Substitutions in a minibinder against an Aeropyrum guanylyltransferase

The binder covers a mixed surface on its target, the nucleoside triphosphate:adenosylcobinamide-phosphate guanylyltransferase of Aeropyrum. This surface includes a helix bearing hydrophobic and basic side chains, several strands, and loops rich in glycine and charged residues.

Target sequence: MIDCLVMAGGQGARMGFREKPLLSVCGQPMLLRVLSALRMACRRIAIVYSRHTPGVKRLCLSGALGAVECIEGPGSYVKDLRLGFSHISTPLLVAPADMPFLNPHHLNLFIDRALADGASIVNLSLRGRGLTGLSVFKHHRGWWRDVETNGCWALDVDTWEDFRRAGELCGGECTGEGLRLEL

Starting binder, 93 residues long: METKKYKMNGYDVEVSMEYNEKYEVYNFKLIVINPKGKVYDLDAIVKPDDKENVEIADLQYGGRKITGMDLDELEELEDFLEEFHKKYLKENV

Predicted structure:
């Protein structure tokens, strides 16, 4: 098991400045879907929220998210990441709050692959889309490399088009593809 | 949309601006070359009613979103972009 950091403080600029972690996909807020997968792989979970994500803050303070550590960040990705790094140690899985089809099986495959890799930082990319925001930091600094998958489990929701596509996949299409790790 | 070029603190920056009617924001498309010659592509989003703040979106290195790079490099870039916005982008909002 690995320590984990969830980045949930963004403004959602490409989705009308909506609080993306709380948008529902398949009947559940994306943040909750991400956390459901992380609980099966993570020893500790820290969540960074910000002034842009007051709903995440409320869920954190209410205890509705369970055994997680919640941290208020300045609301920029890099500053929020640095703050998270000061609160939780490497090796660290950094996860976005917008991967609604993340599941324990593919997550553990990625983590195992990343921990075996020689790079200090290993990123997951989705073929045809680029980096997903899922990364393993074995060190905060050093060289990095990408691991590519073609599985829809790695879909990140960044635009309203992504959101509609995610809704179309709720019928189970994302359960048929395994993680392809290019060696 | 016209491209403007800037030099600041050893960085070279190319900027084009568009106004996004759907979300009512200014989208500054930047190509940033840092003092070590690394090239970044990004969108800097500024709301008309909150022009002191900039959101860095689509921050990319080598054509990909940056989410797992060296922390020192990421911090230097973000600090530069905040200074650049105060000096050159804010006046266009």

Every structure here, like every gain, loss or lack of change in binding, comes from computation rather than measurement. Substitutions always refer to the binder, and each mutant is made from and compared with the best design so far.

The first mutant, p.Glu75Asp, is predicted to weaken binding. Position 75 lies in the binder's helix, where either acid forms a salt bridge with target Arg82. Aspartate is one methylene shorter, so reach may matter even when the charge is preserved.

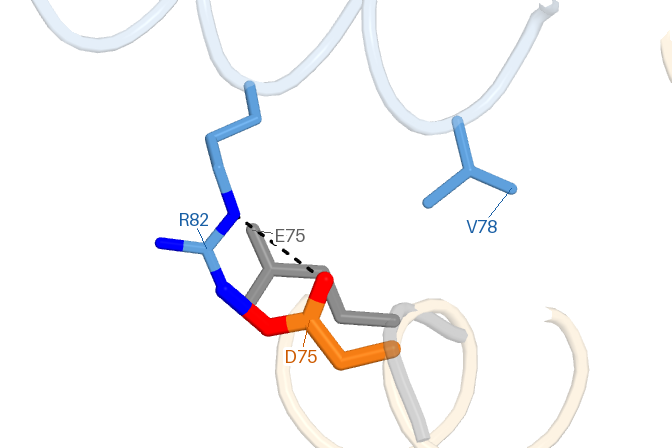
The site of p.Glu75Asp, with the old side chain gray, the new one orange, and target Val78 and Arg82 blue. The close-ups each come from a single predicted structure, whose polar contacts are dashed; the text goes by what most predictions agree on, which may be fewer bonds.

For p.Leu71Ala, the predicted effect is strongly negative. This helix leucine rests against target Phe85 and His140 and shares a backbone hydrogen bond with His140. With alanine, the binder cannot be placed reliably, perhaps because a methyl group is too small to anchor it there.

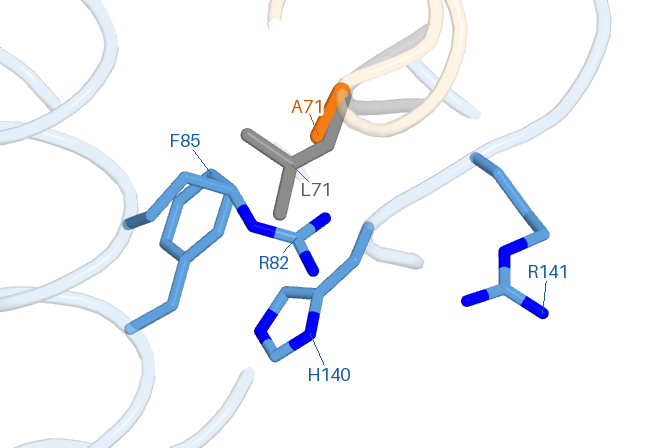
The p.Leu71Ala substitution with target Arg82, Phe85, His140 and Arg141.

At the same position, p.Leu71Ser is predicted to impair binding severely. Serine hydrogen-bonds to target Arg82 but gives up the contacts with Phe85 and His140. New salt bridges elsewhere apparently cannot replace the hydrophobic bulk.

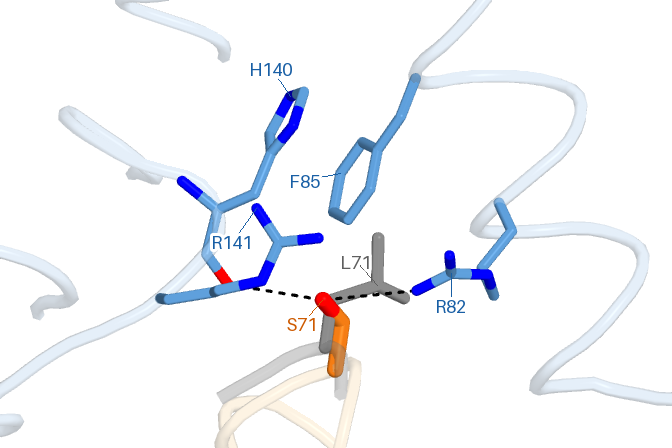
The p.Leu71Ser substitution with target Arg82, Phe85, His140 and Arg141.

With p.Asp58Asn, predicted binding is weaker. The aspartate, on the binder's fifth strand, lies against target Arg14 and near the like charge of target Asp158. Asparagine removes that possible repulsion and hydrogen-bonds to Arg14, so the result suggests that a negative charge beside the arginine is worth more.

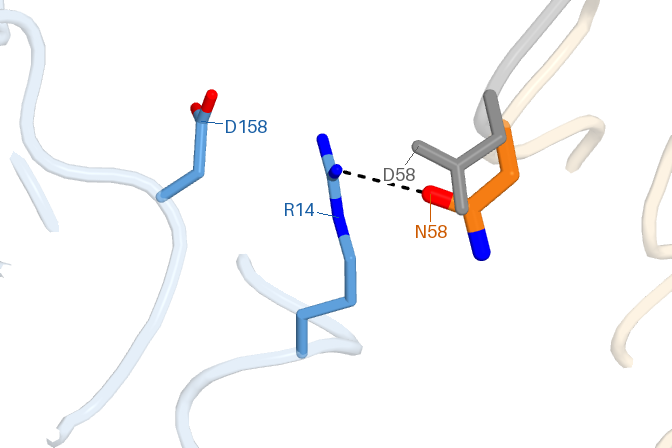
The site of p.Asp58Asn with target Arg14 and Asp158.

The mutant p.Leu71Ile is predicted to improve binding. Isoleucine retains leucine's contacts and also meets target Leu81, Arg82 and Arg141, while binder Asp72 gains a salt bridge to Arg82. Since the two side chains are isomers, shape probably explains the better fit. This becomes the best design so far.

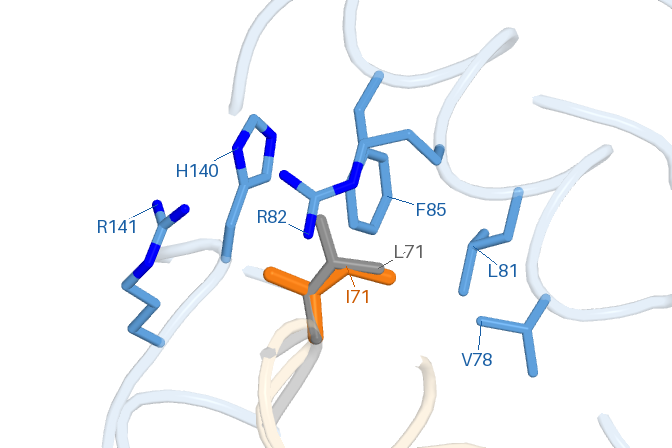
The p.Leu71Ile substitution with target Val78, Leu81, Arg82, Phe85, His140 and Arg141.

On the fifth strand, p.Leu59Phe is predicted to be harmful. Leucine touches target Arg14, whereas phenylalanine finds no lasting partner on the target. The larger, rigid ring may not fit the same space.

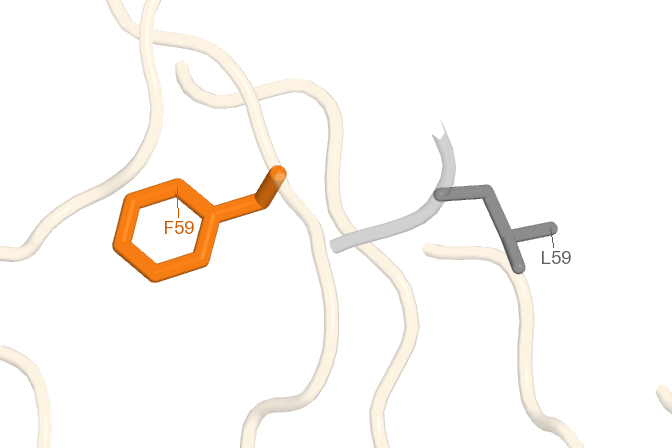
The site of p.Leu59Phe, with the old binder overlaid on the new pose and no target residue near enough to draw.

When p.Glu75Asp is made with Ile71 present, predicted binding is much weaker. Aspartate keeps the salt bridge to target Arg82 and adds one to target Lys79, while binder Arg64 loses contact with target Leu131. Shortening this side chain again looks costly, though the contacts do not explain the size of the loss.

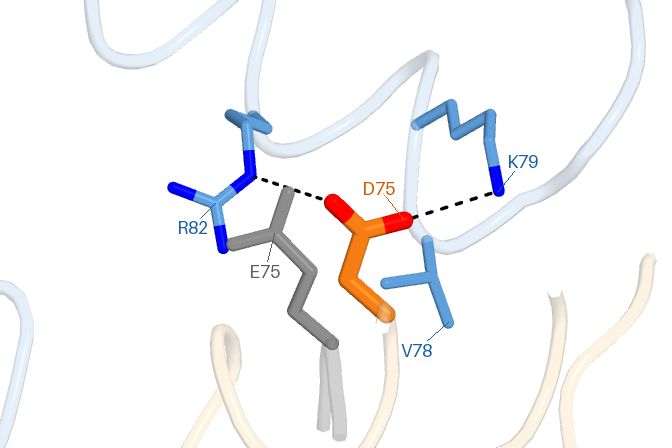
The p.Glu75Asp substitution with target Val78, Lys79 and Arg82.

In the loop before the binder's helix, p.Met69Glu has a negative predicted effect. Methionine lies against target Trp144, and glutamate touches both that ring and target Ile121. A carboxylate probably pays to shed water among these nonpolar neighbors. Binder Gly68 also loses its backbone hydrogen bond to target Asn123.

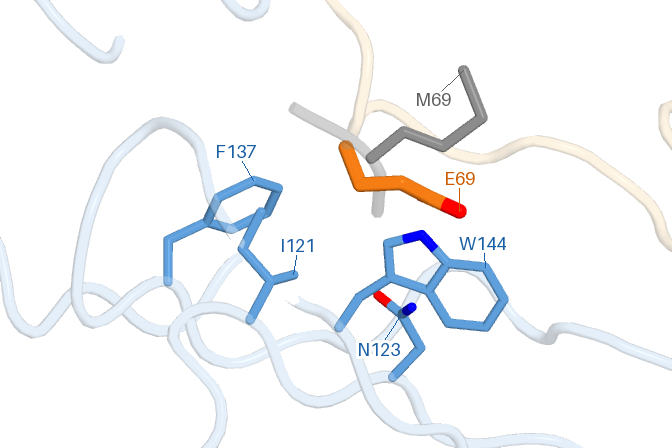
The site of p.Met69Glu with target Ile121, Asn123, Phe137 and Trp144.

One residue along, p.Asp70Trp is predicted to be harmless. Aspartate contacts target Arg141 and hydrogen-bonds to the backbone of target Gly142, whereas tryptophan only grazes target Trp144. Some polar contacts elsewhere disappear, including the backbone bond from binder Ile71, but others form and may compensate. The substitution is not kept.

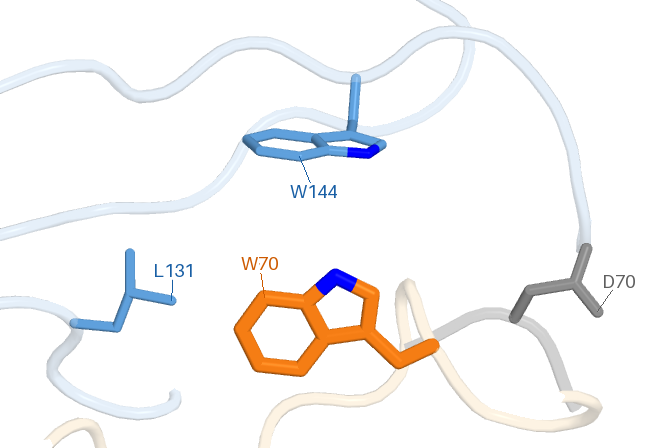
The p.Asp70Trp substitution with target Leu131 and Trp144, the old binder overlaid on the new pose.

On the third strand, p.Leu30Met is predicted to strengthen binding. Neither residue makes sustained contact with the target, so the effect is presumably indirect. Binder Glu55, Gln60 and Lys65 gain contacts with target His52, Arg14 and Thr132, respectively, but these also appear with p.Asp70Trp and cannot alone explain the gain. Met30 is carried forward.

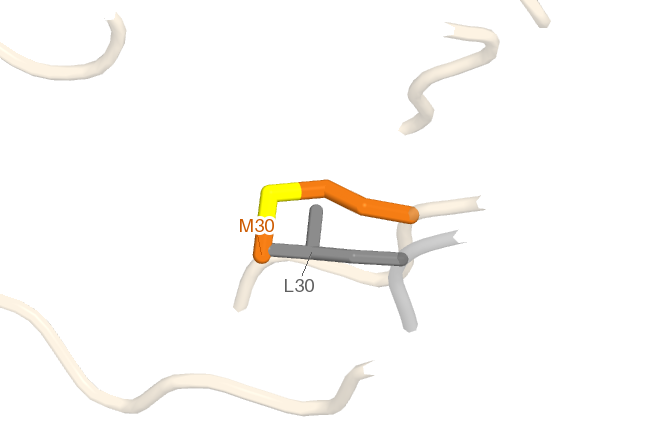
The site of p.Leu30Met, with no target residue near enough to draw.

The loop substitution p.Ile66Val is predicted to impair binding. Isoleucine just brushes target Tyr77, and the smaller valine loses that touch. Binder Lys47 and Glu55 also lose polar links to target Gln11 and Arg51, respectively, suggesting a shift in how the binder sits.

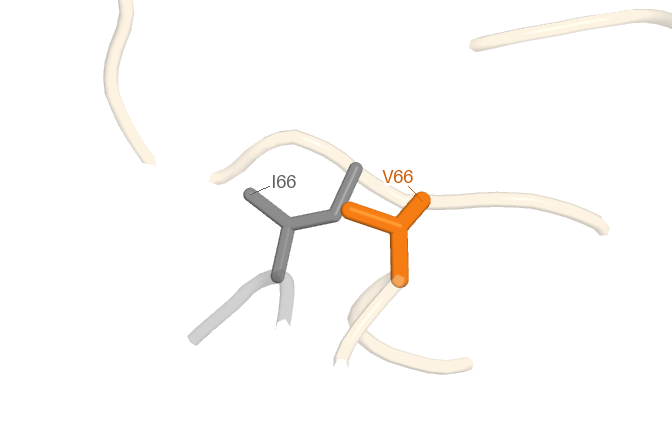
The site of p.Ile66Val, with no target residue within drawing range.

For p.Asp58Tyr, the predicted effect is negative. In the best design so far, the aspartate forms a salt bridge with target Arg14. Tyrosine instead hydrogen-bonds to target Arg14 and Asp158, and binder Gln60 loses contact with Arg14. As with asparagine, neutral hydrogen bonding seems a poor replacement for the charge.

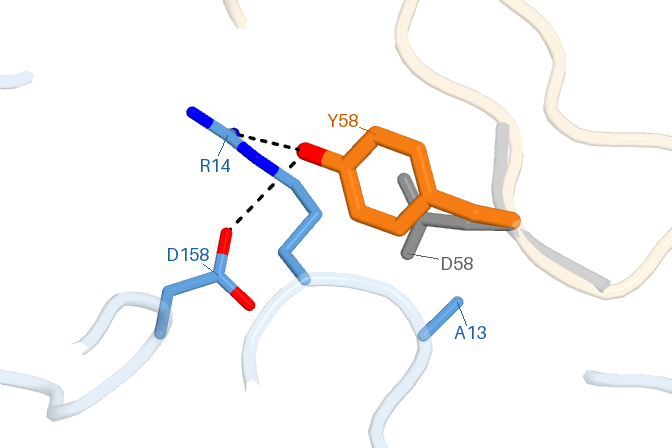
The p.Asp58Tyr substitution with target Ala13, Arg14 and Asp158.

The mutant p.Lys65Thr leaves predicted binding about the same. The loop lysine pairs with target Asp98 and Asp156 and bonds to the backbone of target Thr132, while threonine merely skims target Asp158. Salt bridges can contribute little when water competes for the charges, which may apply here. Lys65 stays.

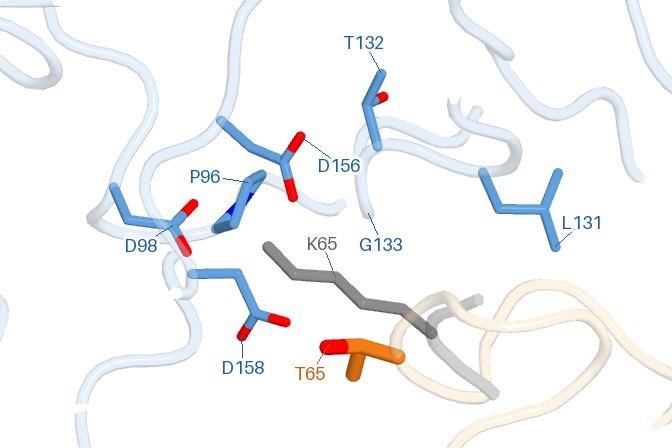
The site of p.Lys65Thr with target residues including Asp98, Thr132, Asp156 and Asp158.

Back in the helix, p.Glu75Leu has a neutral predicted effect. Leucine gives up the salt bridge but still leans on target Arg82, and it also touches target Val78. Taken with the aspartate results, this suggests that enough nonpolar side chain for packing matters more here than charge. Glu75 is retained.

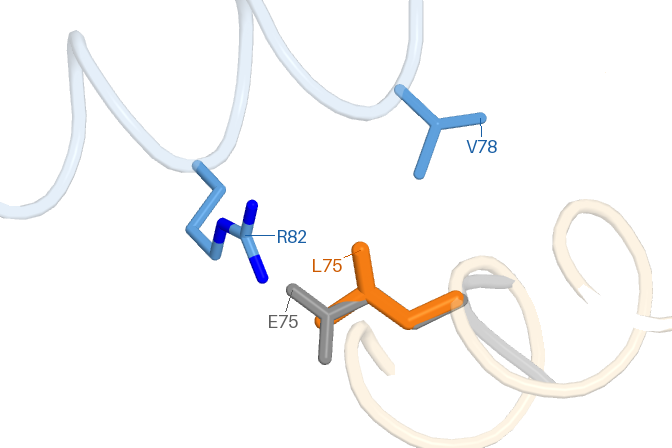
The p.Glu75Leu substitution with target Val78 and Arg82.

Together, p.Arg64Ser and p.Asp70Glu are predicted to weaken binding. In the binder's loop, Ser64 trades a salt bridge with target Asp146 for a hydrogen bond to the backbone of target Leu131, while Glu70 keeps aspartate's contacts. Binder Ile71 loses its hold on target His140 and Arg141. Neither substitution can be blamed separately.

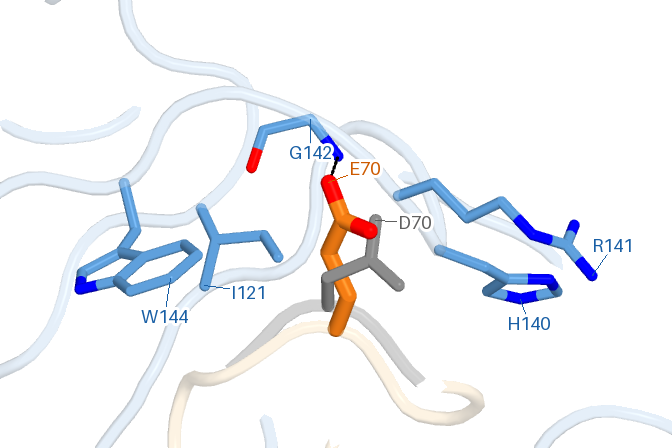
The site of p.Asp70Glu with target Ile121, His140, Arg141, Gly142 and Trp144.

With the pair p.Pro48Arg and p.Glu78Tyr, predicted binding is stronger. Position 48, on the fourth strand, has no persistent target contact before or after. In the helix, Tyr78 remains against target Val78 but loses glutamate's links to target Ser76 and Lys79, and binder Leu74 now reaches target Tyr77. Better helix packing or removal of a strand proline could be responsible, and the two are not separated. Both substitutions are carried forward.

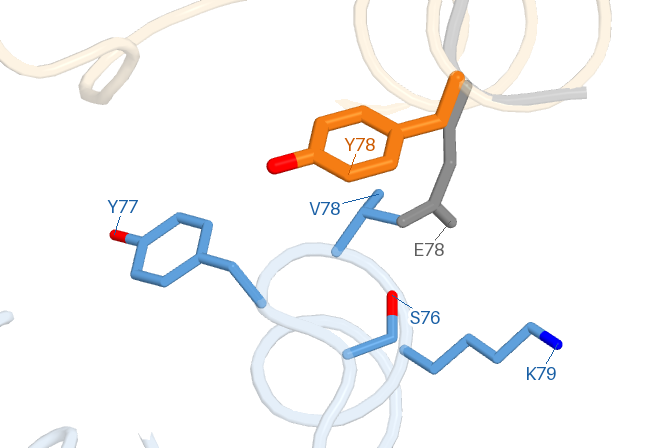
The p.Glu78Tyr substitution with target Ser76, Tyr77, Val78 and Lys79.

The mutant p.Gly68Asp is predicted to be harmful. Glycine's backbone hydrogen-bonds to target Asn123. Aspartate moves that bond to target Trp144 and lies against Trp144 and Leu131, while binder Thr67 and Asp70 lose contacts with target Gly133 and Gly142, respectively. The loop may need glycine's small size and flexibility to seat itself.

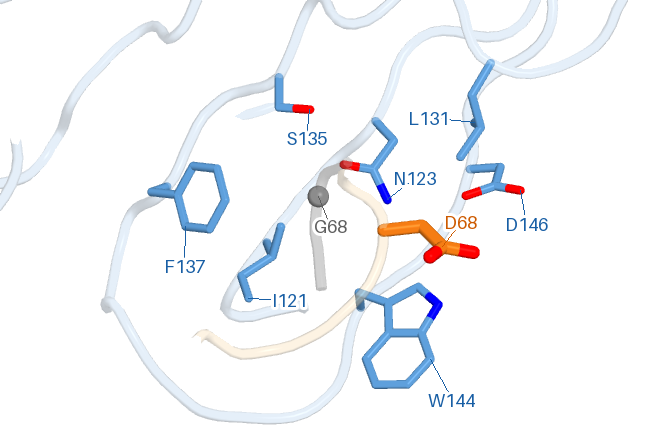
The site of p.Gly68Asp with target residues including Asn123, Leu131, Trp144 and Asp146.

Combining p.Ile71Val and p.Tyr78Leu is predicted to impair binding. Valine touches target Arg82 and Phe85 but loses Leu81, His140 and Arg141, while binder Leu78 still meets target Val78. A need for bulk at position 71 would fit the alanine and serine results, although the loss of tyrosine may also contribute.

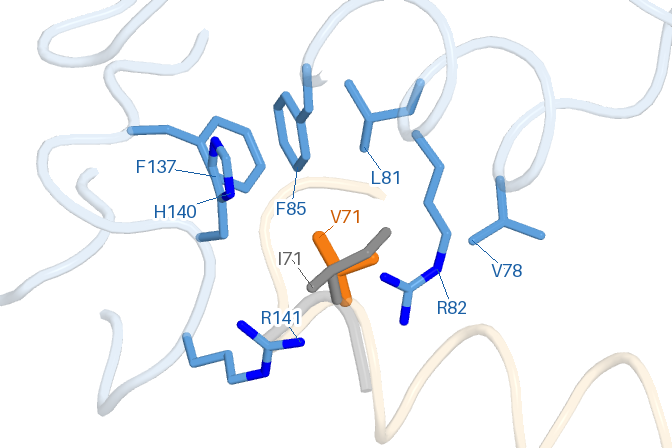
The p.Ile71Val substitution with target residues including Leu81, Arg82, Phe85, His140 and Arg141.

The best design overall carries p.Leu30Met, p.Pro48Arg, p.Leu71Ile and p.Glu78Tyr. Its predicted binding is much stronger than that of the starting binder, and its interface is modelled with confidence.

Final sequence: METKKYKMNGYDVEVSMEYNEKYEVYNFKMIVINPKGKVYDLDAIVKRDDKENVEIADLQYGGRKITGMDIDELEELYDFLEEFHKKYLKENV

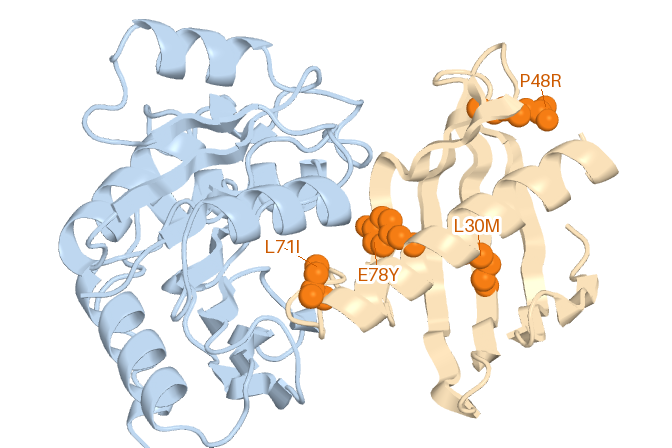
The final complex, with the target pale blue, the binder pale orange and the side chains that differ from the start as orange spheres.

Against this target, the predictions favor an interface carried by the binder's helix, the loop before it and the fifth strand. In the helix, they favor a bulky aliphatic residue at 71, with isoleucine the best of those tried against target Leu81 and Phe85, and glutamate or leucine at 75 beside target Arg82. In the loop they favor Ile66, Gly68 and Met69, the last against target Trp144, and on the strand Asp58 and Leu59 near target Arg14. Binder Met30 is preferred away from the interface, Arg48 and Tyr78 are supported as a pair, and positions 65 and 70 each tolerate a very different residue. The predictions argue against small residues at 71, aspartate at 75, acids at 68 or 69, and removing the charge at 58, even when such changes add hydrogen bonds or salt bridges.